# Shaping a minibinder against an Enterococcus cupin

A lone tyrosine sat among the leucines and charged side chains of this site on the target, a cupin from Enterococcus. The binder was a 66-residue miniprotein. All structures and outcomes here were computed, so experiments might tell a different story.

Target sequence: MNKRKPKIVKQNEALSLKKENGTEVDYFLFDKFEVHTNIIPAGCVQDWHSHQAIEEIIVVNEGTLLLEWFENTIVKENVGIGEIIRMNNSIHRLSNQGSLDAKCLIFRFVSPADSQSDIIKNDKKVYSDEEVQGFLSK

Starting binder: RRIRITEEDVAAILAEMSPAVRRLLRRRAAFAQGDDDQVAALIWLYQAGEDVELPPSLEAVLERNA

Predicted structure:
């Protein structure tokens, strides 16, 4: 038996928390990273914060979020469906200035010190249908 | 099965964590830096079979959601 199999975690199996600001968070924890899904209600304004050591990647799935971050001044950008934010340890906050719920996926992980680009580009092994059927016949 | 918790649950659970549990979280779930993240990580470790001294408020949450 092959020990490597996909793991499917259904949303109804997640830990769910409703925050005081109205945001609903579902948590999906794995050994090397975590995934959250957020439902951010209209009018919700999150606290200013930064992450000190981890990468945080956010993908907007529904609605629009206002991203504010501090450089020399406060900069603002709207982030819409399919757009991706790399927080890059910025001092930032998110808010839903729209009239409907916004939904996003959030990935949090510790980044390797060195670039992994060559591994990512070259790691794929492809099998033909015939090869896979051959695994069934020994 | 979905486990629902409140901010009050999170606060109580964090207040009841022993030093041993806090060390376990630092060792096994360092990425769980927020209060709610720490509670989620503790549940995850418990369900994975770790020898975890459950805070009483977490036991209550798990029983309420059984």
């Amino acid at each position: 038996m092959n020990k490597r199999k996909p793991k499917i975690v259904k949303q109804n199996e997640a830990l769910s928390l409703k925050k005081e600001n109205g945001t609903e968070v579902d948590y999906f924890l794995f050994d090397k990273f975590e995934v959250h899904t957020n439902i951010i209600p209209a009018g919700c304004v999150q606290d200013w914060h930064s992450h000190q050591a981890i990468e945080e990647i956010i993908v907007v799935n529904e609605g629009t979020l206002l991203l504010e971050w501090f450089e020399n001044t406060i900069v603002k950008e709207n982030v819409g469906i399919g757009e991706i934010i790399r927080m890059n340890n910025s001092i930032h906050r998110l808010s839903n200035q729209g009239s409907l719920d916004a939904k996003c996926l959030i990935f949090r992980f510790v980044s390797p010190a060195d670039s992994q680009s060559d591994i990512i580009k070259n790691d794929k092994k492809v099998y033909s249908d015939e090869e896979v059927q051959g695994f069934l016949s020994k | 099965r979905r486990i629902r918790i409140t901010e009050e649950d999170v606060a109580a659970i964090l207040a009841e964590m022993s030093p041993a549990v806090r060390r376990l979280l630092r060792r096994r779930a360092a990425f769980a830096q927020g209060d709610d993240d720490q509670v989620a990580a503790l549940i995850w470790l418990y369900q994975a079979g770790e020898d975890v001294e459950l805070p009483p408020s977490l036991e209550a949450v798990l029983e309420r959601n059984a």

Each round made substitutions in the incumbent, the best binder so far. The starting design had no reliably predicted position on the target.

Round 1. The predicted effect of Ile5→Lys/Asp36→Tyr on affinity was detrimental. The pair added a charge to the binder's strand and removed one from its third helix. Neither design could be placed with confidence, so contacts offered no explanation.

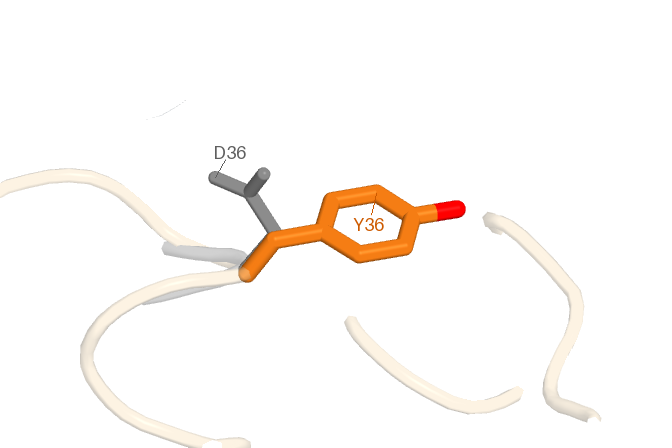
Asp36→Tyr, with the old binder overlaid on the new pose, the old side chain gray, the new one orange, and no target residue (otherwise blue) near enough to draw. Each close-up shows one of several predicted models, with close polar atoms joined by dashes; some don't hold up in repeat predictions, and the text doesn't count them.

Round 2. For Phe31→Arg/Trp44→Tyr, predicted binding stayed about the same. Altering aromatic residues in the binder's second and third helices left its position unresolved, and the start remained the incumbent.

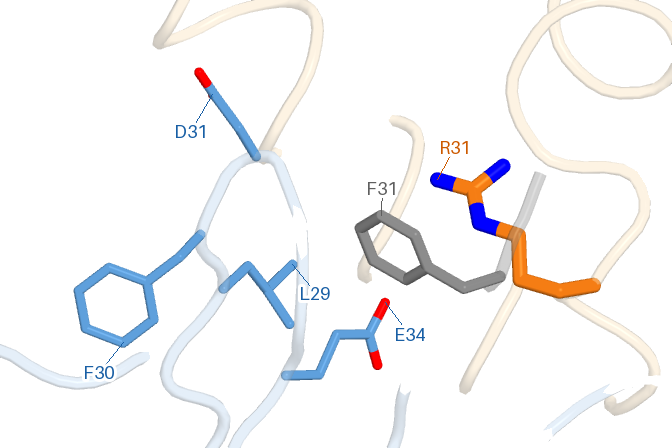
Phe31→Arg, with target Leu29, Phe30, Asp31 and Glu34.

Round 3. Computed against the incumbent, Arg1→Thr/Trp44→Tyr came out roughly flat for binding. Removing a charged side chain at the binder's tip and shrinking a ring in its third helix produced no dependable binding mode.

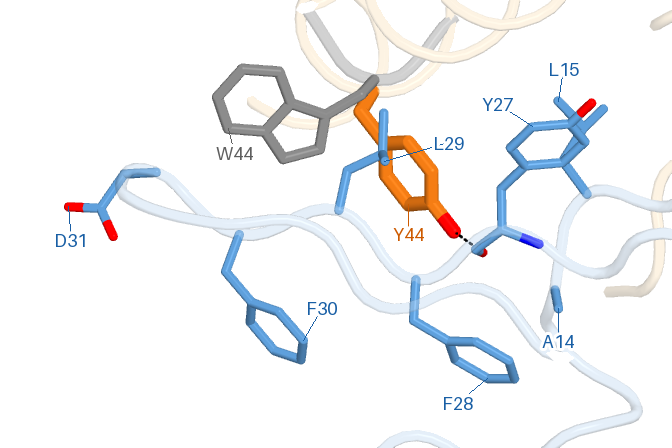
Trp44→Tyr, with target Leu15, Tyr27, Leu29 and Phe30.

Round 4. With Arg2→Ser/Phe31→Ala, binding was expected to stay level with the incumbent. Both binder side chains became smaller, but with placement still uncertain, the tie said little about either position.

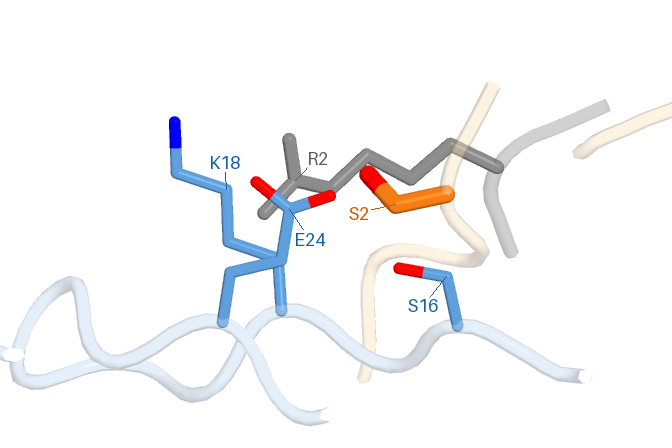
Arg2→Ser, with target Ser16, Lys18 and Glu24, and the old binder overlaid on the new pose.

Round 5. The modelled effect of Ile5→Trp/Ala48→Gln on affinity was strongly beneficial. The binder now had a defined position, with its Trp5 lying against target Leu15, Ser16, Leu17 and Tyr27 and forming backbone hydrogen bonds with Ser16 and Lys18, as paired strands do. Binder Gln48, in the third helix, made no lasting contact. The broad indole ring covering a hydrophobic patch was therefore the likelier cause, though it was not tested alone. Both substitutions were carried forward.

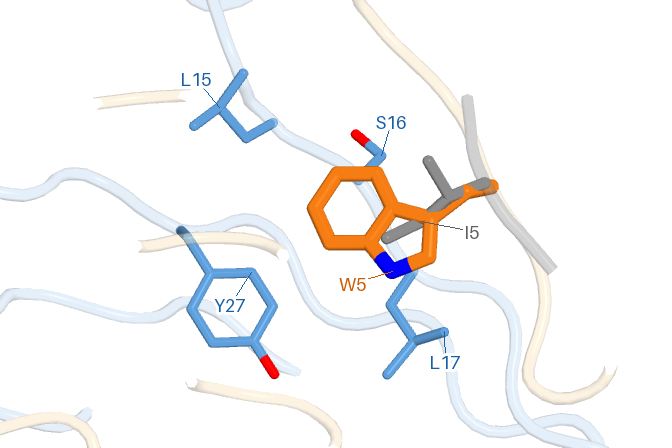
Ile5→Trp, with target Leu15, Ser16, Leu17 and Tyr27.

Round 6. For Ala32→Tyr/Ala40→Met, predicted binding deteriorated sharply. Binder Ala32, in a loop, had grazed target Glu34, while binder Ala40 had rested on target Tyr27. The variant lost its defined position, perhaps because larger side chains did not fit where the proteins approached closely.

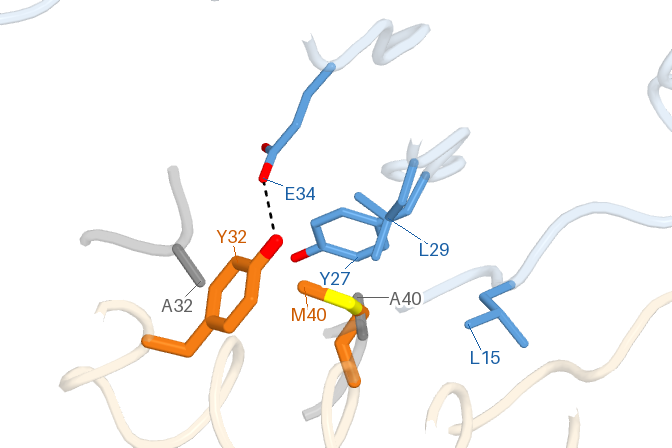
Ala32→Tyr/Ala40→Met, with target Leu15, Tyr27, Leu29 and Glu34.

Round 7. Computed against the incumbent, Arg2→Tyr/Asp37→Tyr was strongly negative for binding. Binder Arg2 had hydrogen-bonded to target Gln11, Asn12 and Ser16 and formed a salt bridge with Asp26. Binder Asp37 had hydrogen-bonded to target Tyr27 and paired with Arg108. Neutral tyrosines could replace neither salt bridge, which may explain why no reliable complex emerged.

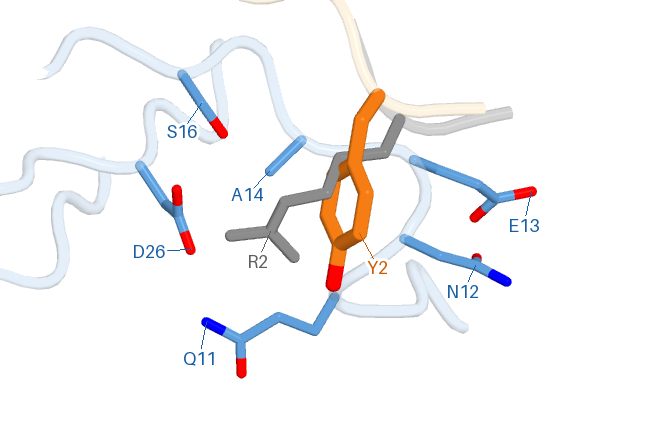
Arg2→Tyr, with target Gln11, Asn12, Ser16 and Asp26.

Round 8. With Glu7→Asn/Gln47→Phe, binding was expected to fall far below the incumbent's. Glu7, in the binder's first helix, had made a backbone hydrogen bond with target Lys18 and leaned on Lys19 and Glu20, despite sharing the latter's charge. Binder Gln47 had only brushed target Leu15. Placement became uncertain, possibly because the end of the strand pairing was disturbed.

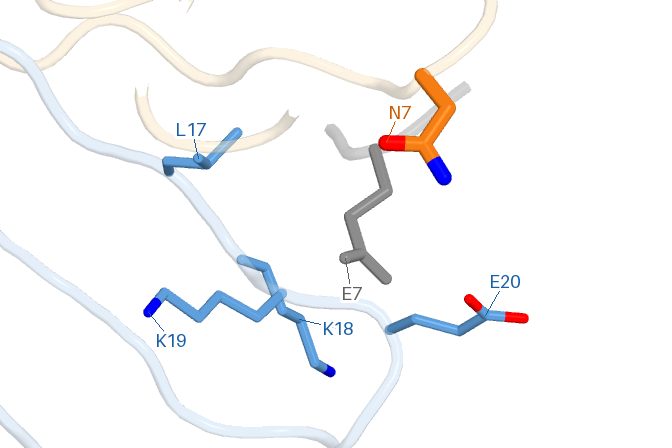
Glu7→Asn, with target Leu17, Lys18, Lys19 and Glu20.

Round 9. The predicted effect of Trp5→Ile/Asp36→Glu on affinity was severely detrimental. The binder gave up its ring over target Leu15, Leu17 and Tyr27, and lengthened an acid that had touched target Leu17 and paired with Lys19. It could no longer be placed confidently, consistent with a role for the ring, although either substitution could have contributed.

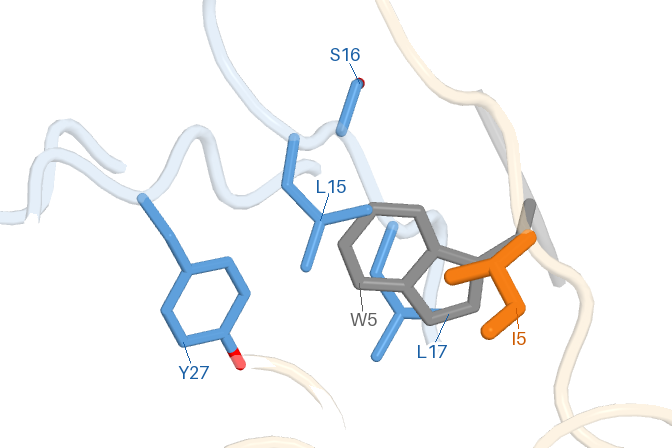
Trp5→Ile, with target Leu15, Ser16, Leu17 and Tyr27.

Round 10. For Asp36→Asn/Ala41→Arg, predicted binding improved. Binder Asn36 stayed against target Leu17 but lost the salt bridge to Lys19. Where binder Ala41 had scarcely reached target Leu29, arginine lay against it, hydrogen-bonded to the target's Phe30 backbone and paired with Glu34. Elsewhere, binder Arg2 gained a salt bridge to target Glu24, and binder Gln33 met target His51. These gains plausibly outweighed the loss, and the variant became the incumbent.

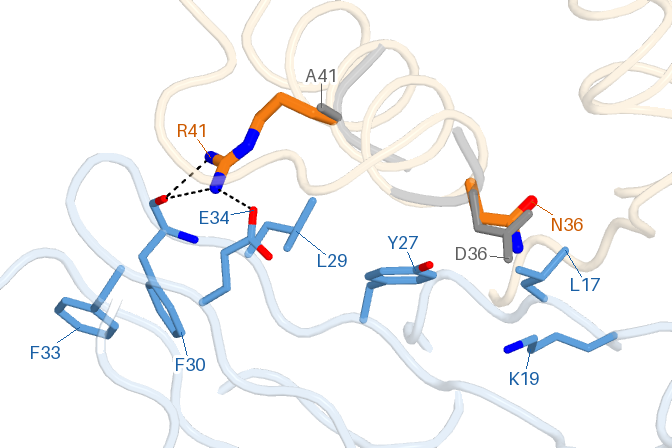
Asp36→Asn/Ala41→Arg, with target Leu17, Lys19, Leu29, Phe30 and Glu34.

Round 11. Computed against the new incumbent, Phe31→Tyr/Gln47→Tyr was heavily negative for binding. Binder Phe31 had nestled among target Lys32, Phe33, Glu34 and Val110, while binder Gln47 had skimmed target Leu15. No trustworthy placement remained. Burying a hydroxyl may have been costly, but a ring at binder position 47 had also accompanied the drop in round 8.

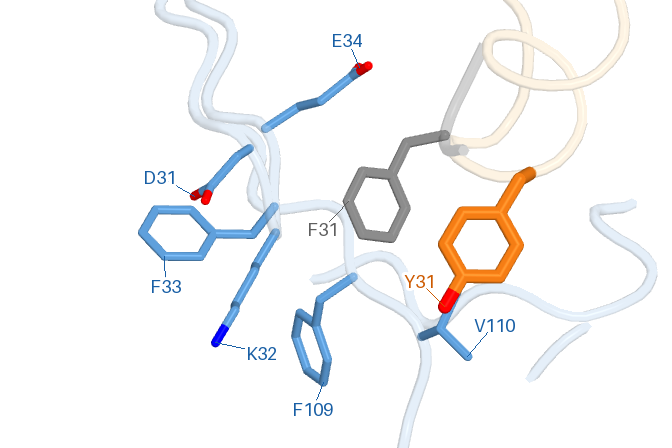
Phe31→Tyr overlaid on the earlier pose, with target Lys32, Phe33, Glu34 and Val110.

Round 12. With Gln33→Pro/Ala40→Arg, binding was expected to decrease. Proline lost the binder loop's contacts with target His51 and Ile54. Binder Arg40 hydrogen-bonded to target Tyr27, touched Leu29 and paired with Glu34, but sat near the target's positive Arg108. Binder Asp37 also lost its hydrogen bond to target Tyr27. Repulsion and lost contacts apparently cost more than the arginine supplied.

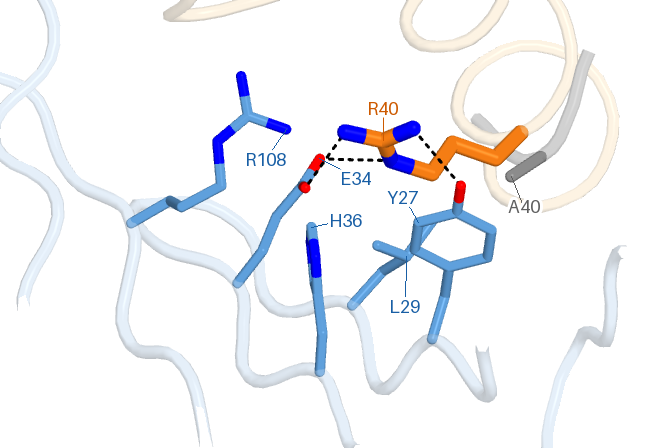
Ala40→Arg, with target Tyr27, Leu29, Glu34 and Arg108.

Round 13. The modelled effect of Phe31→Met/Ile43→Thr on affinity was strongly detrimental. A flexible chain replaced the binder's ring beside target Phe33 and Val110, and a smaller, polar residue replaced the isoleucine against target Leu15. The binding mode became uncertain, plausibly through poorer hydrophobic packing at either spot.

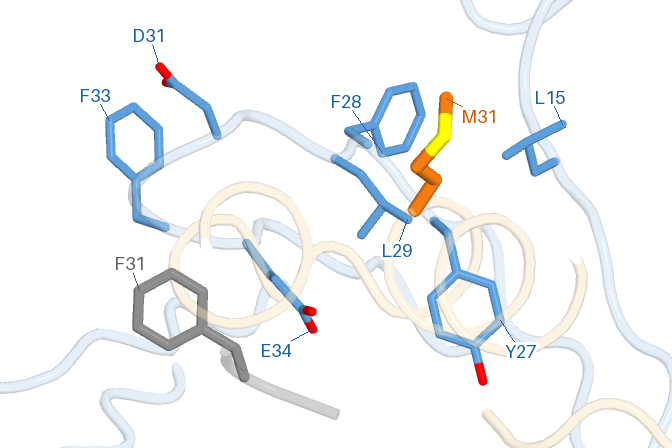
Phe31→Met overlaid on the earlier pose, with target Leu29, Asp31, Phe33 and Glu34.

Round 14. For Trp5→Ile/Tyr46→Ala, predicted binding deteriorated. Binder Ile5 kept the backbone pairing and touched target Leu15 and Leu17, but no longer lay against Ser16 or Tyr27. Nearby, binder Arg2 traded its bonds to target Asn12, Ser16 and Glu24 for one to Ala14. Binder Tyr46 had no persistent target contact, which again pointed to the lost indole, though an effect on the binder's own fold remained possible.

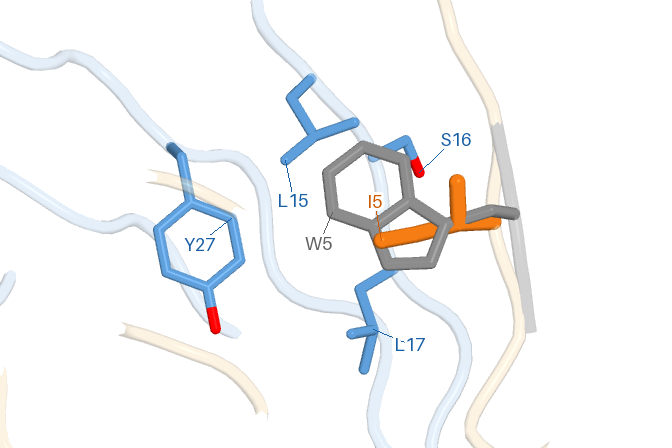
Trp5→Ile, with target Leu15, Ser16, Leu17 and Tyr27.

Round 15. Computed against the incumbent, Arg1→His/Trp5→Tyr was about flat for binding. Either residue at binder position 1 only grazed target Asn12 and Glu13. Binder Tyr5 preserved the backbone pairing and covered target Leu15, Ser16 and Leu17 without reaching Tyr27. This suggested that a ring along the strand mattered more than that extra reach. The incumbent stayed.

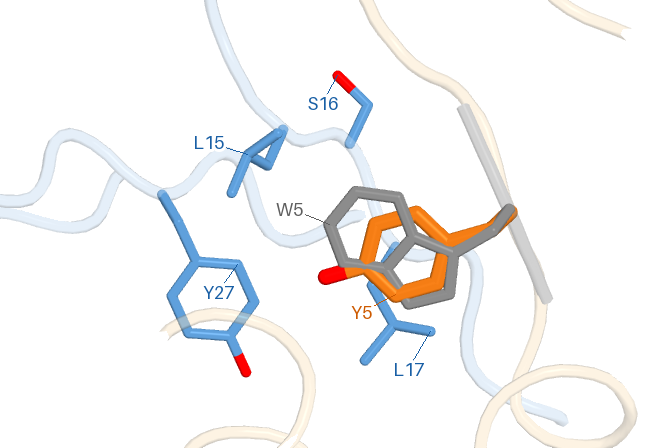
Trp5→Tyr, with target Leu15, Ser16, Leu17 and Tyr27.

Round 16. With Arg4→His/Arg41→Glu, binding was expected to increase. In the binder's strand, His4 settled against target Ser16, which arginine had hardly touched. Binder Glu41 gave up the contacts of Arg41 and sat near the like-charged target Glu34, normally a liability. However, binder Arg28 now paired with that glutamate and hydrogen-bonded to the backbone of target Phe30 and Asp31, while binder Gln33 lost its contacts. The handover between arginines, the histidine's fit, or both may have supplied the gain. Both substitutions were kept.

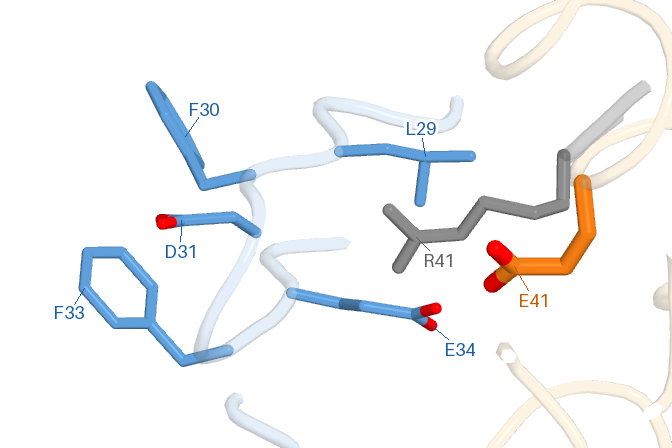
Arg41→Glu, with target Leu29, Phe30, Asp31 and Glu34.

The round 16 variant was the best overall, with a confidently modelled interface and far better predicted binding than the start. It differed from the start by Arg4→His/Ile5→Trp/Asp36→Asn/Ala41→Glu/Ala48→Gln.

Final binder: RRIHWTEEDVAAILAEMSPAVRRLLRRRAAFAQGDNDQVAELIWLYQQGEDVELPPSLEAVLERNA

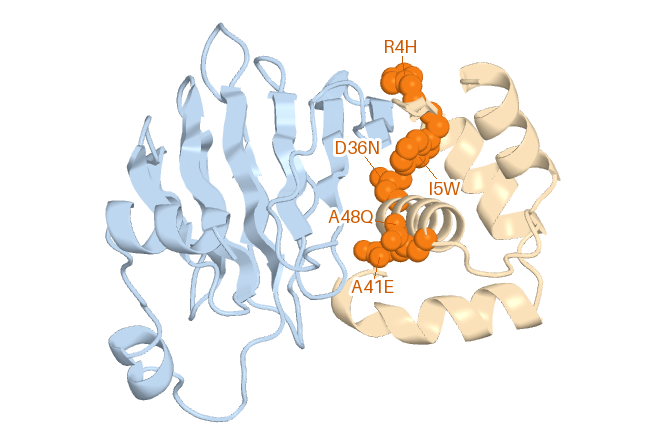
The final complex, with the target pale blue, the binder pale orange, and side chains that differ from the start as orange spheres.

What did this target want? Substitutions always came in pairs, so preferences at single positions remained inferences. The predictions favored a binder whose Arg2, Ile3, Trp5 and Glu7 formed backbone hydrogen bonds along the target from Asn12 to Lys18. They also favored tryptophan or tyrosine at binder position 5, covering target Leu15 and Leu17.

In the binder's helices, they favored phenylalanine at 31, which ended up against target Glu34, Ile54, Arg108 and Phe109, and aspartate at 37 for target Tyr27 and Arg108. A small alanine suited binder position 40, while hydrophobic Ile43 and Trp44 covered target Leu15 and Leu29, respectively. A binder arginine reaching target Glu34 and the neighboring loop backbone featured in the leading designs, from either position 41 or 28.

The predictions argued against bulk at binder position 40, rings at 47, tyrosine in place of the charges at 2 and 37, and loss of the ring at 5. A new salt bridge was not enough when it came with a positive charge beside target Arg108 and the loss of existing contacts.